Antibody Fv variants against a tetratricopeptide repeat protein

The target is a tetratricopeptide repeat protein from Chromatiaceae; the sequence may be one domain of it.

Target sequence: MPPAVAALAKRAEQQRQSGDAGGAAATLERALRIQPQEAYLWNRLARVRLEQGMSESASKLATRSNTLTGDQPALKRNNWEIIATARRQAGDLQGALEAERKAGGG

Starting antibody Fv, heavy chain (HC) and light chain (LC): VH: QVQLVESGGGVVQPGRSLRLSCAASGFTLSDLLMHWVRQAPGKGLEWVAIIKGPENEKYYADSVKGRFTISRDNSKNTLHLQMNSLRAEDTAIYYCARLRVPLPSDSGEYGRDVWGQGTTVTVSS VL: QSVLTQPPSVSEAPRQRVTISCSGSSSYVRALPINWYQQFPGKAPKLLIYYNKKRPSGVSDRFSGSKSGTSASLAISGLQSEDEAYYYCAALLGGGKPGVFGGGTKLTVL

Computed backbone of the complex, before any changes:
């Protein structure tokens, strides 16, 4: 990950943790314009959407991240946790249990 | 320092209206999932309304739907609850909250749930 | 019916261990992560346990959570008089709602 993109990702995570979801999303979208193939950025945007309560968007972005993860089992696990949580928010409890199983039965 | 402070509570007659406000500091509440939760005297906690995302989608408990409206003013960093056609059963402490949605791999940062101290609404004749 | 059921009250002597149960009536509750909140009179709830068993930063390890089947438990060890409060379990977001709270349990330290 280029240093400039890494700096944007770090800033977005700080914004997310402080509760600035709009700022975090904007920062991640900037980073994604530079490096759209970076699975971690899609994962972080999905995490922001989850905190915004945007379940469908969170699930789609985490799924997109999973198409890009390659050999990154910890990132895949986190993406499935996001998908599971998004499915609960949408009332799809069976789909949430399936996603948890794919996250490693957590 | 992250904080929520509610205001606008009071004593009103049934059928009247009140507008509650919640000022956020230490974070920006725009686009977030934000909550109103109430607690009637001697009773448990009940969620009332949520607002979420940049398009301000809104959801309400059945007991308040059609009477209450959640909103936010991003320029003032405030959350609001407009309460119309108030009933005796609406008597409660009303809390503004930012309740996080945890993941199994989250660390102790989930302790960043933020609750206000509450504002009391009493509906009586 | 999706109610989280808690005993209305529990009591125990100082320095002892108490357990507060939270049970669901369906597989719906089984699928939802359980949080625990402590509430003193006139105060806002404070998060003690999230996602069944995890503690937020700053919460004493005297508080522990567990979940098995349709039942969750909060355990408080080394009871102190300042632990007297109401304790609520909550199921995180399901069906497009922010959450469902249990009825609460009053803890008395004898």
């Amino acid at each position: 990950m280029p240093p400039a993109v890494a700096a944007l990702a770090k800033r977005a995570e700080q914004q997310r943790q402080s509760g600035d979801a709009g700022g975090a999303a904007a920062t991640l979208e900037r980073a994604l314009r530079i490096q759209p193939q970076e699975a971690y950025l899609w994962n972080r945007l999905a995490r922001v959407r989850l905190e915004q309560g945007m379940s469908e968007s969170a699930s789609k972005l985490a799924t997109r991240s999973n198409t890009l993860t390659g050999d990154q089992p910890a990132l895949k696990r986190n993406n499935w946790e996001i998908i599971a949580t998004a499915r609960r928010q949408a009332g799809d409890l069976q789909g949430a249990l399936e996603a948890e199983r794919k996250a490693g039965g957590g | 320092q992250v904080q929520l402070v509610e205001s606008g509570g009071g004593v009103v007659q049934p059928g009247r209206s009140l507008r509650l406000s919640c000022a956020a500091s230490g974070f920006t509440l725009s686009d977030l999932l934000m909550h109103w939760v109430r607690q009637a005297p001697g009773k448990g906690l009940e969620w009332v309304a949520i607002i979420k995302g940049p398009e301000n989608e809104k959801y309400y408990a059945d007991s308040v739907k059609g009477r209450f409206t959640i909103s936010r003013d991003n320029s003032k960093n405030t959350l609001h609850l407009q309460m119309n056609s108030l009933r005796a059963e609406d008597t409660a402490i009303y809390y503004c909250a930012r309740l996080r949605v945890p993941l199994p791999s989250d660390s102790g940062e989930y302790g960043r749930d933020v609750w206000g101290q509450g504002t009391t609404v009493t509906v009586s004749s | 019916q999706s109610v989280l059921t808690q005993p209305p009250s529990v009591s125990e002597a100082p320095r002892q261990r108490v357990t507060i149960s939270c049970s669901g009536s369906s597989s719906y509750v089984r699928a939802l992560p359980i949080n625990w909140y402590q509430q003193f009179p006139g105060k806002a709830p404070k998060l003690l346990i999230y996602y069944n068993k995890k503690r937020p930063s700053g919460v004493s390890d005297r508080f522990s959570g567990s979940k098995s089947g349709t039942s969750a438990s909060l355990a408080i060890s080394g009871l102190q008089s300042e632990d007297e409060a109401y304790y609520y379990c909550a199921a995180l977001l399901g069906g497009g709602k922010p959450g469902v709270f249990g009825g609460g349990t009053k803890l008395t330290v004898l």

Residues are numbered sequentially along each chain. Nothing here was measured in a laboratory: the structures are computed, and each edit's effect was called from how a structure prediction model scored the interface.

1. The first variant, built on the starting design as the current lead, combined two HC edits: T to L at position 28 in CDR-H1 and V to H at position 101 in CDR-H3. T28 only grazed target G19 and D20, while V101 used its backbone to hydrogen-bond target R47. Predicted affinity was essentially unchanged, so the current lead stayed. L28 made the same light contacts, and H101 kept only a light touch on R47. Probably neither original side chain contributed much.

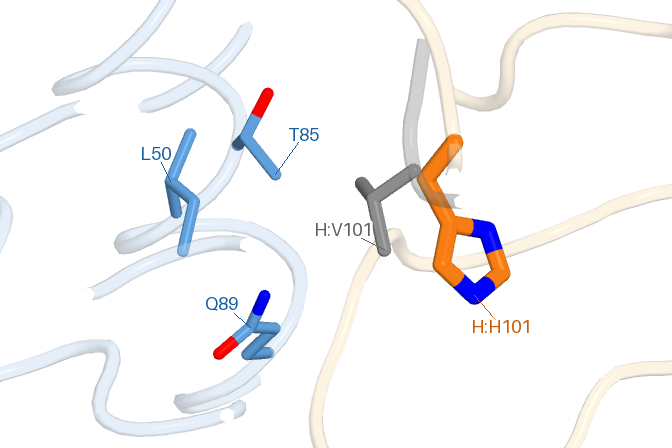
Close-up of HC V101H with target residues L50, T85 and Q89; the old side chain is gray, the new one orange and the target blue. Dashes in these pictures mark polar contacts in a single prediction; a bond that most other predictions lack is treated as absent in the text.

2. The next variant carried one edit, HC G to P at position 53 in CDR-H2. G53 shared a backbone-to-backbone hydrogen bond with target Q52. The edit was computed to be neutral, and the current lead was kept. P53 packed against Q52 but lost that hydrogen bond, and HC L33 lost its own backbone bond with target E51. Meanwhile HC D31 gained hydrogen bonds to Q52 and to the backbone of G22, though it also sat near the like-charged D20. Gains and losses may simply have offset each other.

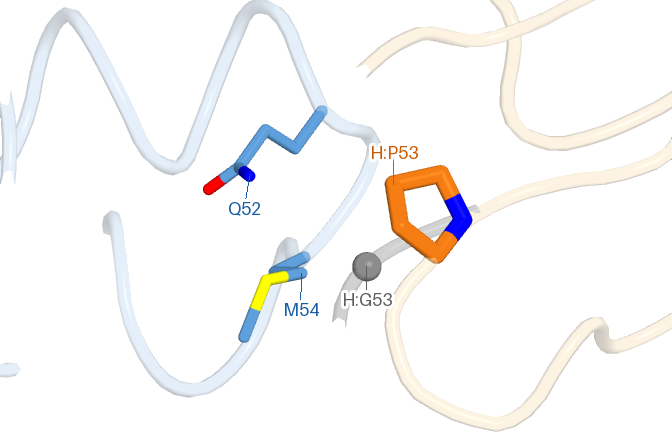
Close-up of HC G53P with target residues Q52 and M54.

3. Two CDR-H3 edits came together here: HC V to Y at position 101 and HC R to S at position 112. V101 offered its backbone hydrogen bond to target R47; R112 had no lasting contact with the target. The pair was predicted neither to boost nor to diminish binding, and the current lead did not change. Y101 touched R47 only lightly, and S112 touched nothing. Elsewhere, HC L103 now packed on target L50, LC Y51 packed on E100, and the backbone of LC G94 hydrogen-bonded Q89. These gains may have made up for the lost bond.

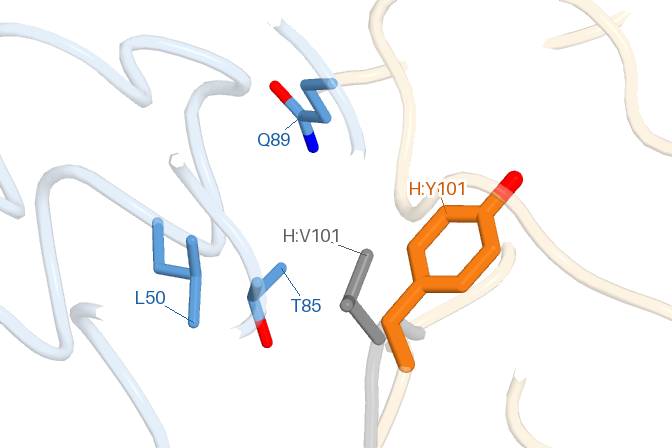
Close-up of HC V101Y with target residues L50, T85 and Q89.

4. This variant paired HC F to I at position 27 in CDR-H1 with HC G to R at position 53 in CDR-H2. F27 packed on target G19, and G53 held its backbone hydrogen bond with Q52. Predicted affinity again stayed about level, leaving the current lead in place. I27 still covered G19. R53 kept the backbone bond and packed on Q52 and M54, but lay close to the like-charged target R49. HC R98 and E109 gained salt bridges with E51 and R16, while LC A31 lost its packing on L97. Repulsion from R49 may have cancelled some of the added contact.

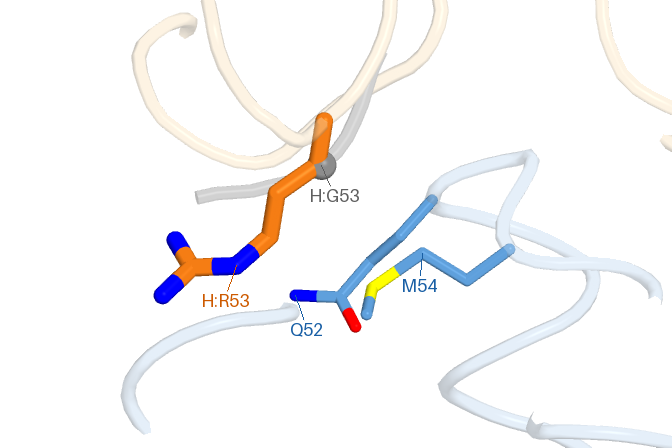
Close-up of HC G53R with target residues Q52 and M54.

5. One edit fell on each chain: HC L to Q at position 33 in CDR-H1 and LC P to V at position 33 in CDR-L1. HC L33 packed on target G53 and shared a backbone hydrogen bond with E51; LC P33 packed on R88. The pair was computed to be favorable, and this variant became the current lead. HC Q33 made only light contacts with E51, Q52, G53 and Q89, while LC V33 still packed on R88. HC V101 gained packing on L50, and LC G95 a backbone bond with Q89, but LC L32 no longer packed on R88. A polar side chain may suit the polar residues around HC position 33, though the two edits were not separated.

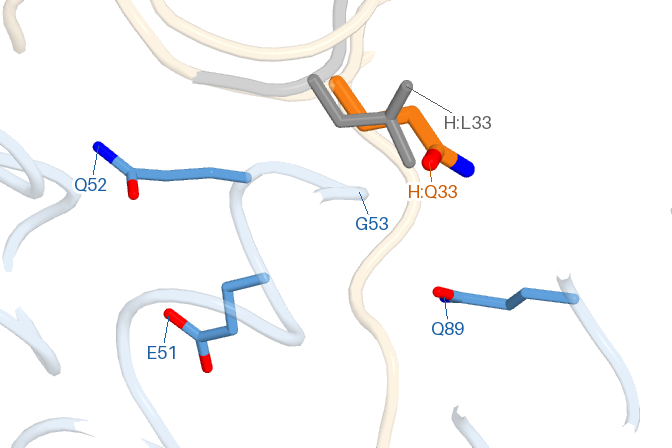
Close-up of HC L33Q with target residues E51, Q52, G53 and Q89.

6. A single edit changed HC Y to D at position 110 in CDR-H3. Y110 hydrogen-bonded target E13, R16 and Q17 and packed on the latter two. Predicted affinity was higher, and the variant was carried forward as the current lead. D110 formed a salt bridge with R16 and kept a hydrogen bond to Q17, despite sitting near the like-charged E51. HC D31 also gained packing on Q52. The likely benefit is a negative charge facing a positive one, which outweighed the lost aromatic packing.

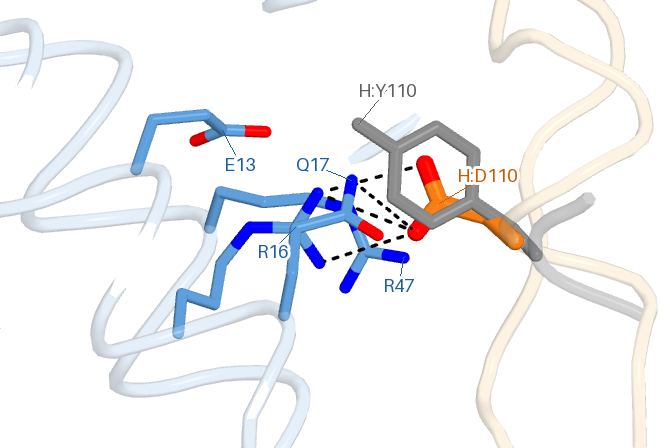
Close-up of HC Y110D with target residues E13, R16, Q17 and R47.

7. Here LC A at position 31 in CDR-L1 became G. A31 packed on target L93 and L97, and its backbone hydrogen-bonded R88. The prediction showed no real change, so the current lead remained. G31 kept the backbone bond but lost the packing on both leucines. The alanine methyl group is small, so its loss may have cost little.

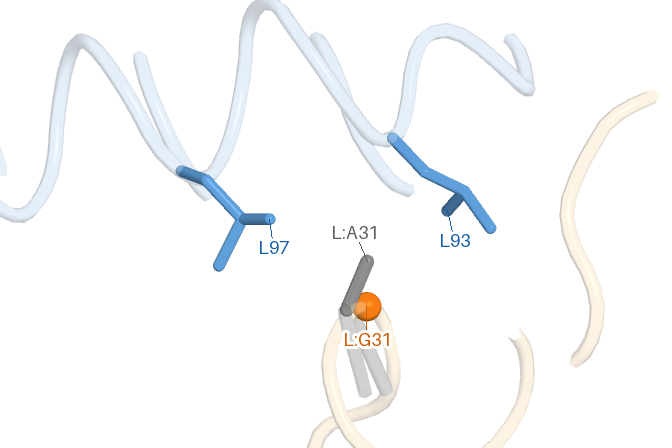
Close-up of LC A31G with target residues L93 and L97.

8. This variant joined HC S to I at position 30 in CDR-H1 with HC D to Y at position 106 in CDR-H3. S30 had no lasting target contact, whereas D106 formed a salt bridge with target R47. The combination was predicted to diminish binding, and the current lead was retained. I30 still made no steady contact, and Y106 packed on N78 instead of pairing with R47. HC P102 gained contacts with T85, but R100 lost its salt bridge with E51 and V101 its backbone bond to R47. Losing the negative charge beside an arginine is a plausible cause, although the edits came as a pair.

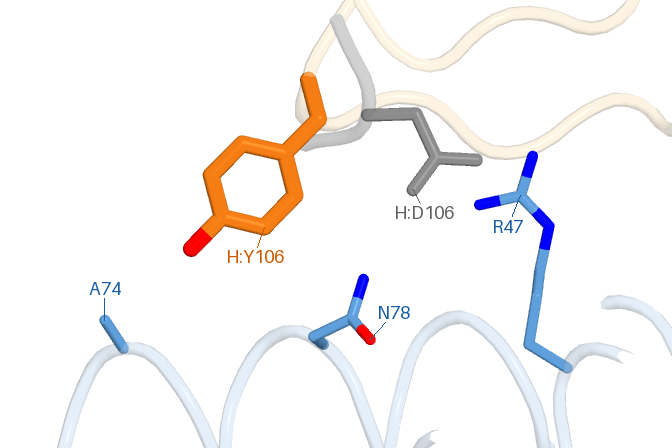
Close-up of HC D106Y with target residues R47, A74 and N78.

9. Two LC edits were made together: K to Y at position 54 in CDR-L2 and L to N at position 92 in CDR-L3. Neither K54 nor L92 had a steady contact with the target. The pair was computed to be favorable, and it was carried forward into a new current lead. Even so, Y54 and N92 made no steady contact either, and the only listed shift was that HC D31 stopped packing on target Q52. The contacts do not explain the predicted gain, nor show which edit mattered.

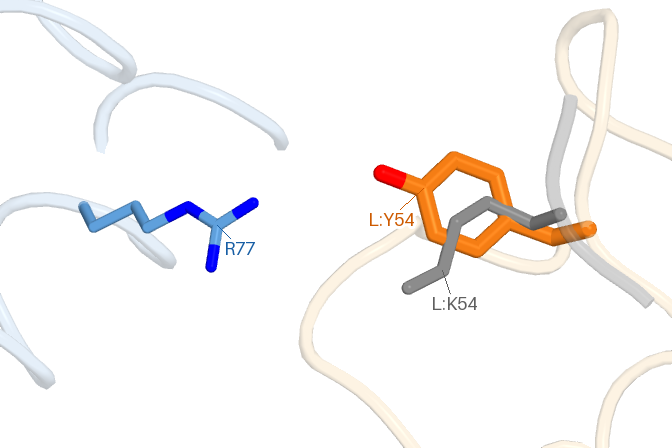
Close-up of LC K54Y with target residue R77.

10. The edits were HC G to H at position 53 in CDR-H2 and HC L to F at position 103 in CDR-H3. G53 had its backbone bond with target Q52, and L103 packed on R47, L50, E81, I82 and T85. Predicted affinity was far lower, and the current lead stood. H53 kept the backbone bond and added packing on Q52; F103 touched the same five residues as the leucine. HC D31 moved near D20 and packed on A21, while HC D106 lost its salt bridge with R44. The larger phenylalanine may fit this crowded spot poorly, but the pairing leaves that open.

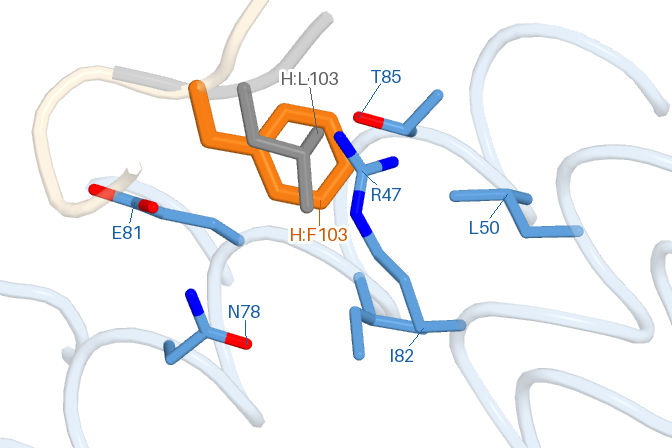
Close-up of HC L103F with target residues R47, L50, N78, E81, I82 and T85.

11. HC K at position 52 in CDR-H2 was replaced by R. K52 packed on target G53. This conservative edit was predicted to leave binding as it was, and the current lead was unchanged. R52 packed on G53 just as the lysine had. Both side chains are long and positively charged, which probably explains the similar result.

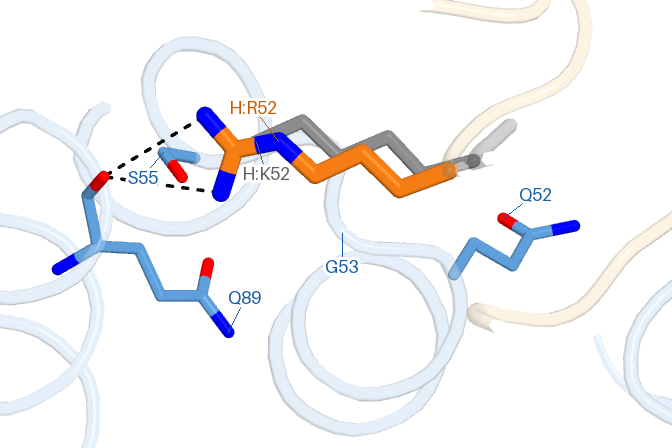
Close-up of HC K52R with target residues Q52, G53, S55 and Q89.

12. HC position 53 in CDR-H2 was edited alone, from G to L. As before, G53 contributed a backbone hydrogen bond with target Q52. Predicted affinity barely moved, and the current lead was kept. L53 preserved that bond and packed on Q52 and M54. HC D31 gained hydrogen bonds to Q52 and to the backbone of G22, but came near the like-charged D20. The extra greasy contact apparently added little at this polar edge.

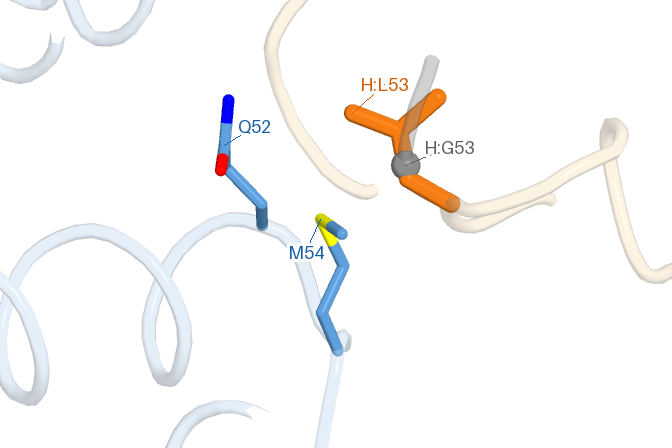
Close-up of HC G53L with target residues Q52 and M54.

13. In CDR-L3, LC G at position 94 was changed to K. G94 made only light contacts with target R88, Q89 and G91. The edit was computed to be unfavorable, so the current lead held. K94 kept just a light touch on G91. A long, positively charged side chain may be poorly suited to a tight spot beside R88.

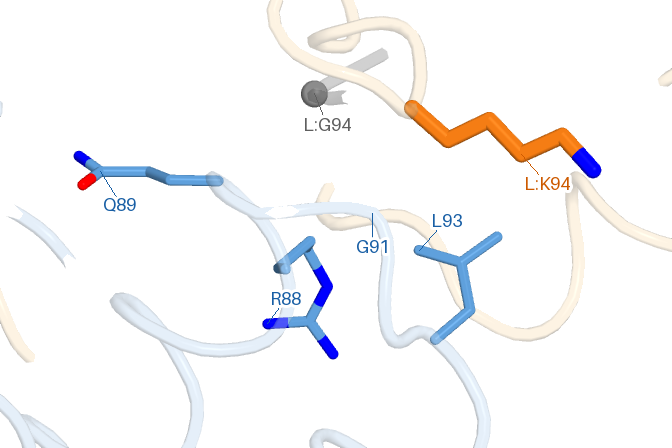
Close-up of LC G94K with target residues R88, Q89, G91 and L93.

14. Two CDR-H3 edits were combined: HC R to Y at position 98 and HC S to Q at position 105. R98 lightly touched target S18 and G19, while S105 hydrogen-bonded N78 and E81, with a further backbone bond to E81. Together they were predicted to diminish binding strongly, and the current lead remained. Y98 lightly touched E51, and Q105 only brushed A74, N78 and E81. HC Q33 gained a backbone bond with E51, but D106 lost its links to R44 and N78. The longer glutamine may have displaced the compact hydrogen bonding of S105, though R98Y could share the blame.

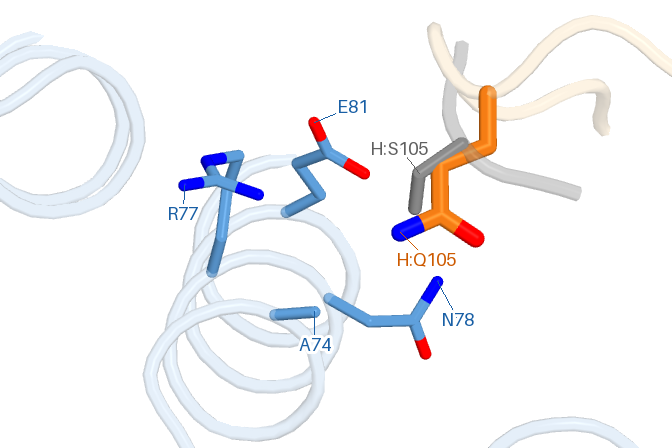
Close-up of HC S105Q with target residues A74, R77, N78 and E81.

15. HC F to W at position 27 in CDR-H1 was paired with HC D to Y at position 106 in CDR-H3. F27 only grazed target S18; D106 formed salt bridges with R44 and R47 and a hydrogen bond to N78. Predicted affinity was lower, and the current lead was not replaced. W27 packed on Q17, S18 and G19, but Y106 merely brushed N78. HC L32 and Q33 gained contacts with E51, and Q33 also packed on G53, while V101 lost its backbone bond to R47. The added aromatic packing seemingly could not offset the missing negative charge.

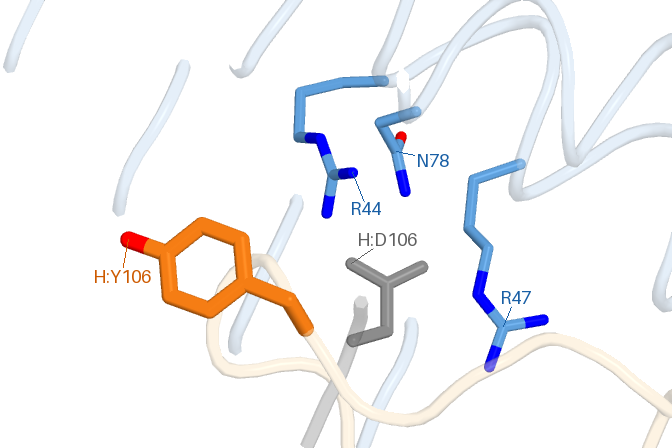
Close-up of HC D106Y with target residues R44, R47 and N78.

16. This variant put K in place of S at HC position 105 in CDR-H3 and L in place of G at LC position 95 in CDR-L3. S105 hydrogen-bonded target N78 and E81, and G95 shared a backbone bond with Q89. The pair was computed to be unfavorable, leaving the current lead as it was. K105 had no steady contact, whereas L95 kept the backbone bond and packed on G91. HC L32 and Q33 gained contacts around E51 and G53, but R100 lost its salt bridge with E51 and V101 its bond to R47. The lost polar contacts may account for the drop, with neither edit isolated.

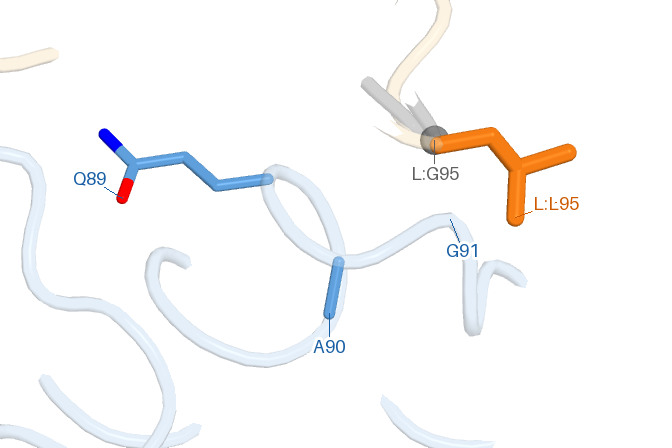
Close-up of LC G95L with target residues Q89, A90 and G91.

17. HC D at position 106 in CDR-H3 was changed to G, with no other edit. D106 held salt bridges with target R44 and R47 and a hydrogen bond to N78. Predicted affinity was lower, and the current lead stayed. G106 had no steady contact, although HC L32 packed on G19 and Q33 gained a backbone bond with E51. With no side chain to pair with the two arginines, the loss fits the removal of a useful negative charge.

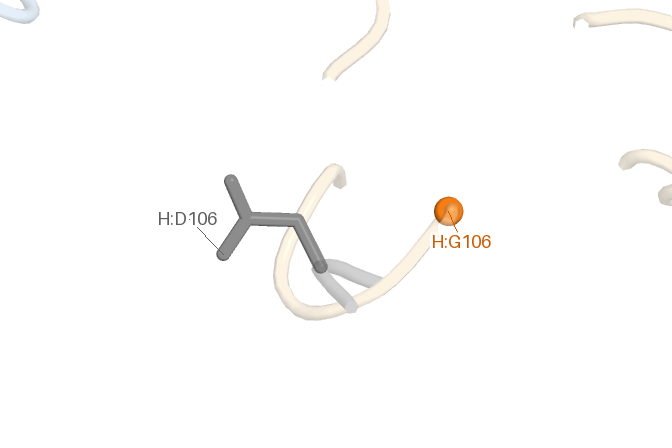
Close-up of HC D106G, with the old binder laid onto the new pose and no target residue close enough to be drawn.

The overall best was the variant from paragraph 9, carrying HC L33Q and Y110D with LC P33V, K54Y and L92N. Its predicted affinity was far higher than that of the starting design.

Final antibody Fv: VH: QVQLVESGGGVVQPGRSLRLSCAASGFTLSDLQMHWVRQAPGKGLEWVAIIKGPENEKYYADSVKGRFTISRDNSKNTLHLQMNSLRAEDTAIYYCARLRVPLPSDSGEDGRDVWGQGTTVTVSS VL: QSVLTQPPSVSEAPRQRVTISCSGSSSYVRALVINWYQQFPGKAPKLLIYYNKYRPSGVSDRFSGSKSGTSASLAISGLQSEDEAYYYCAANLGGGKPGVFGGGTKLTVL

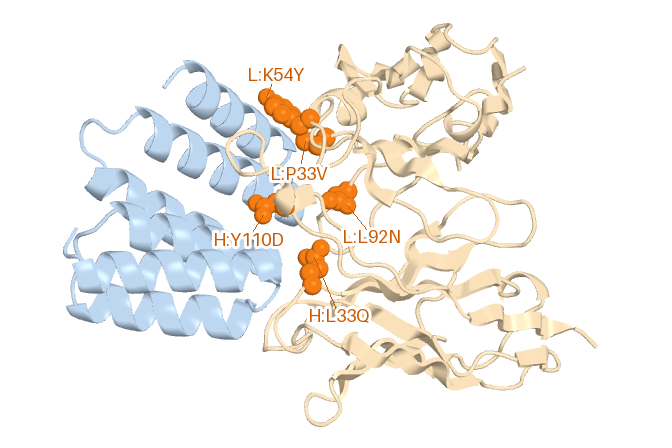
The whole final complex, with the target pale blue, the binder pale orange and the side chains that differ from the start shown as orange spheres.

What this target wants from a binder

The predictions favor a CDR-H3 that places negative charge against the target's arginines. At HC position 106, aspartate pairs with R44 and R47; glycine alone lowered predicted affinity, and tyrosine did so in two paired variants. At HC position 110, aspartate facing R16 was favored over tyrosine. HC R100, never edited, supplies the opposite charge to E51.

Between these charges, the predictions favor a small, polar serine at HC position 105, near N78 and E81, and leucine at HC position 103, over L50, I82 and T85. Glutamine or lysine at 105 and phenylalanine at 103 all came with losses, but always beside another edit, so these lessons are tentative.

On the light chain, glycine at position 94 is favored over lysine. A31 can become glycine at little predicted cost, while leucine at position 95 remains unresolved. The gains involving HC Q33 with LC V33, and LC Y54 with N92, belong to pairs, not to single residues.

HC position 53 tolerated leucine and proline alone, and arginine beside another edit, so filling it is expected to bring little. HC position 52 accepted either lysine or arginine. The main things to avoid are removing the acid at HC position 106 and assuming that more packing will make up for it.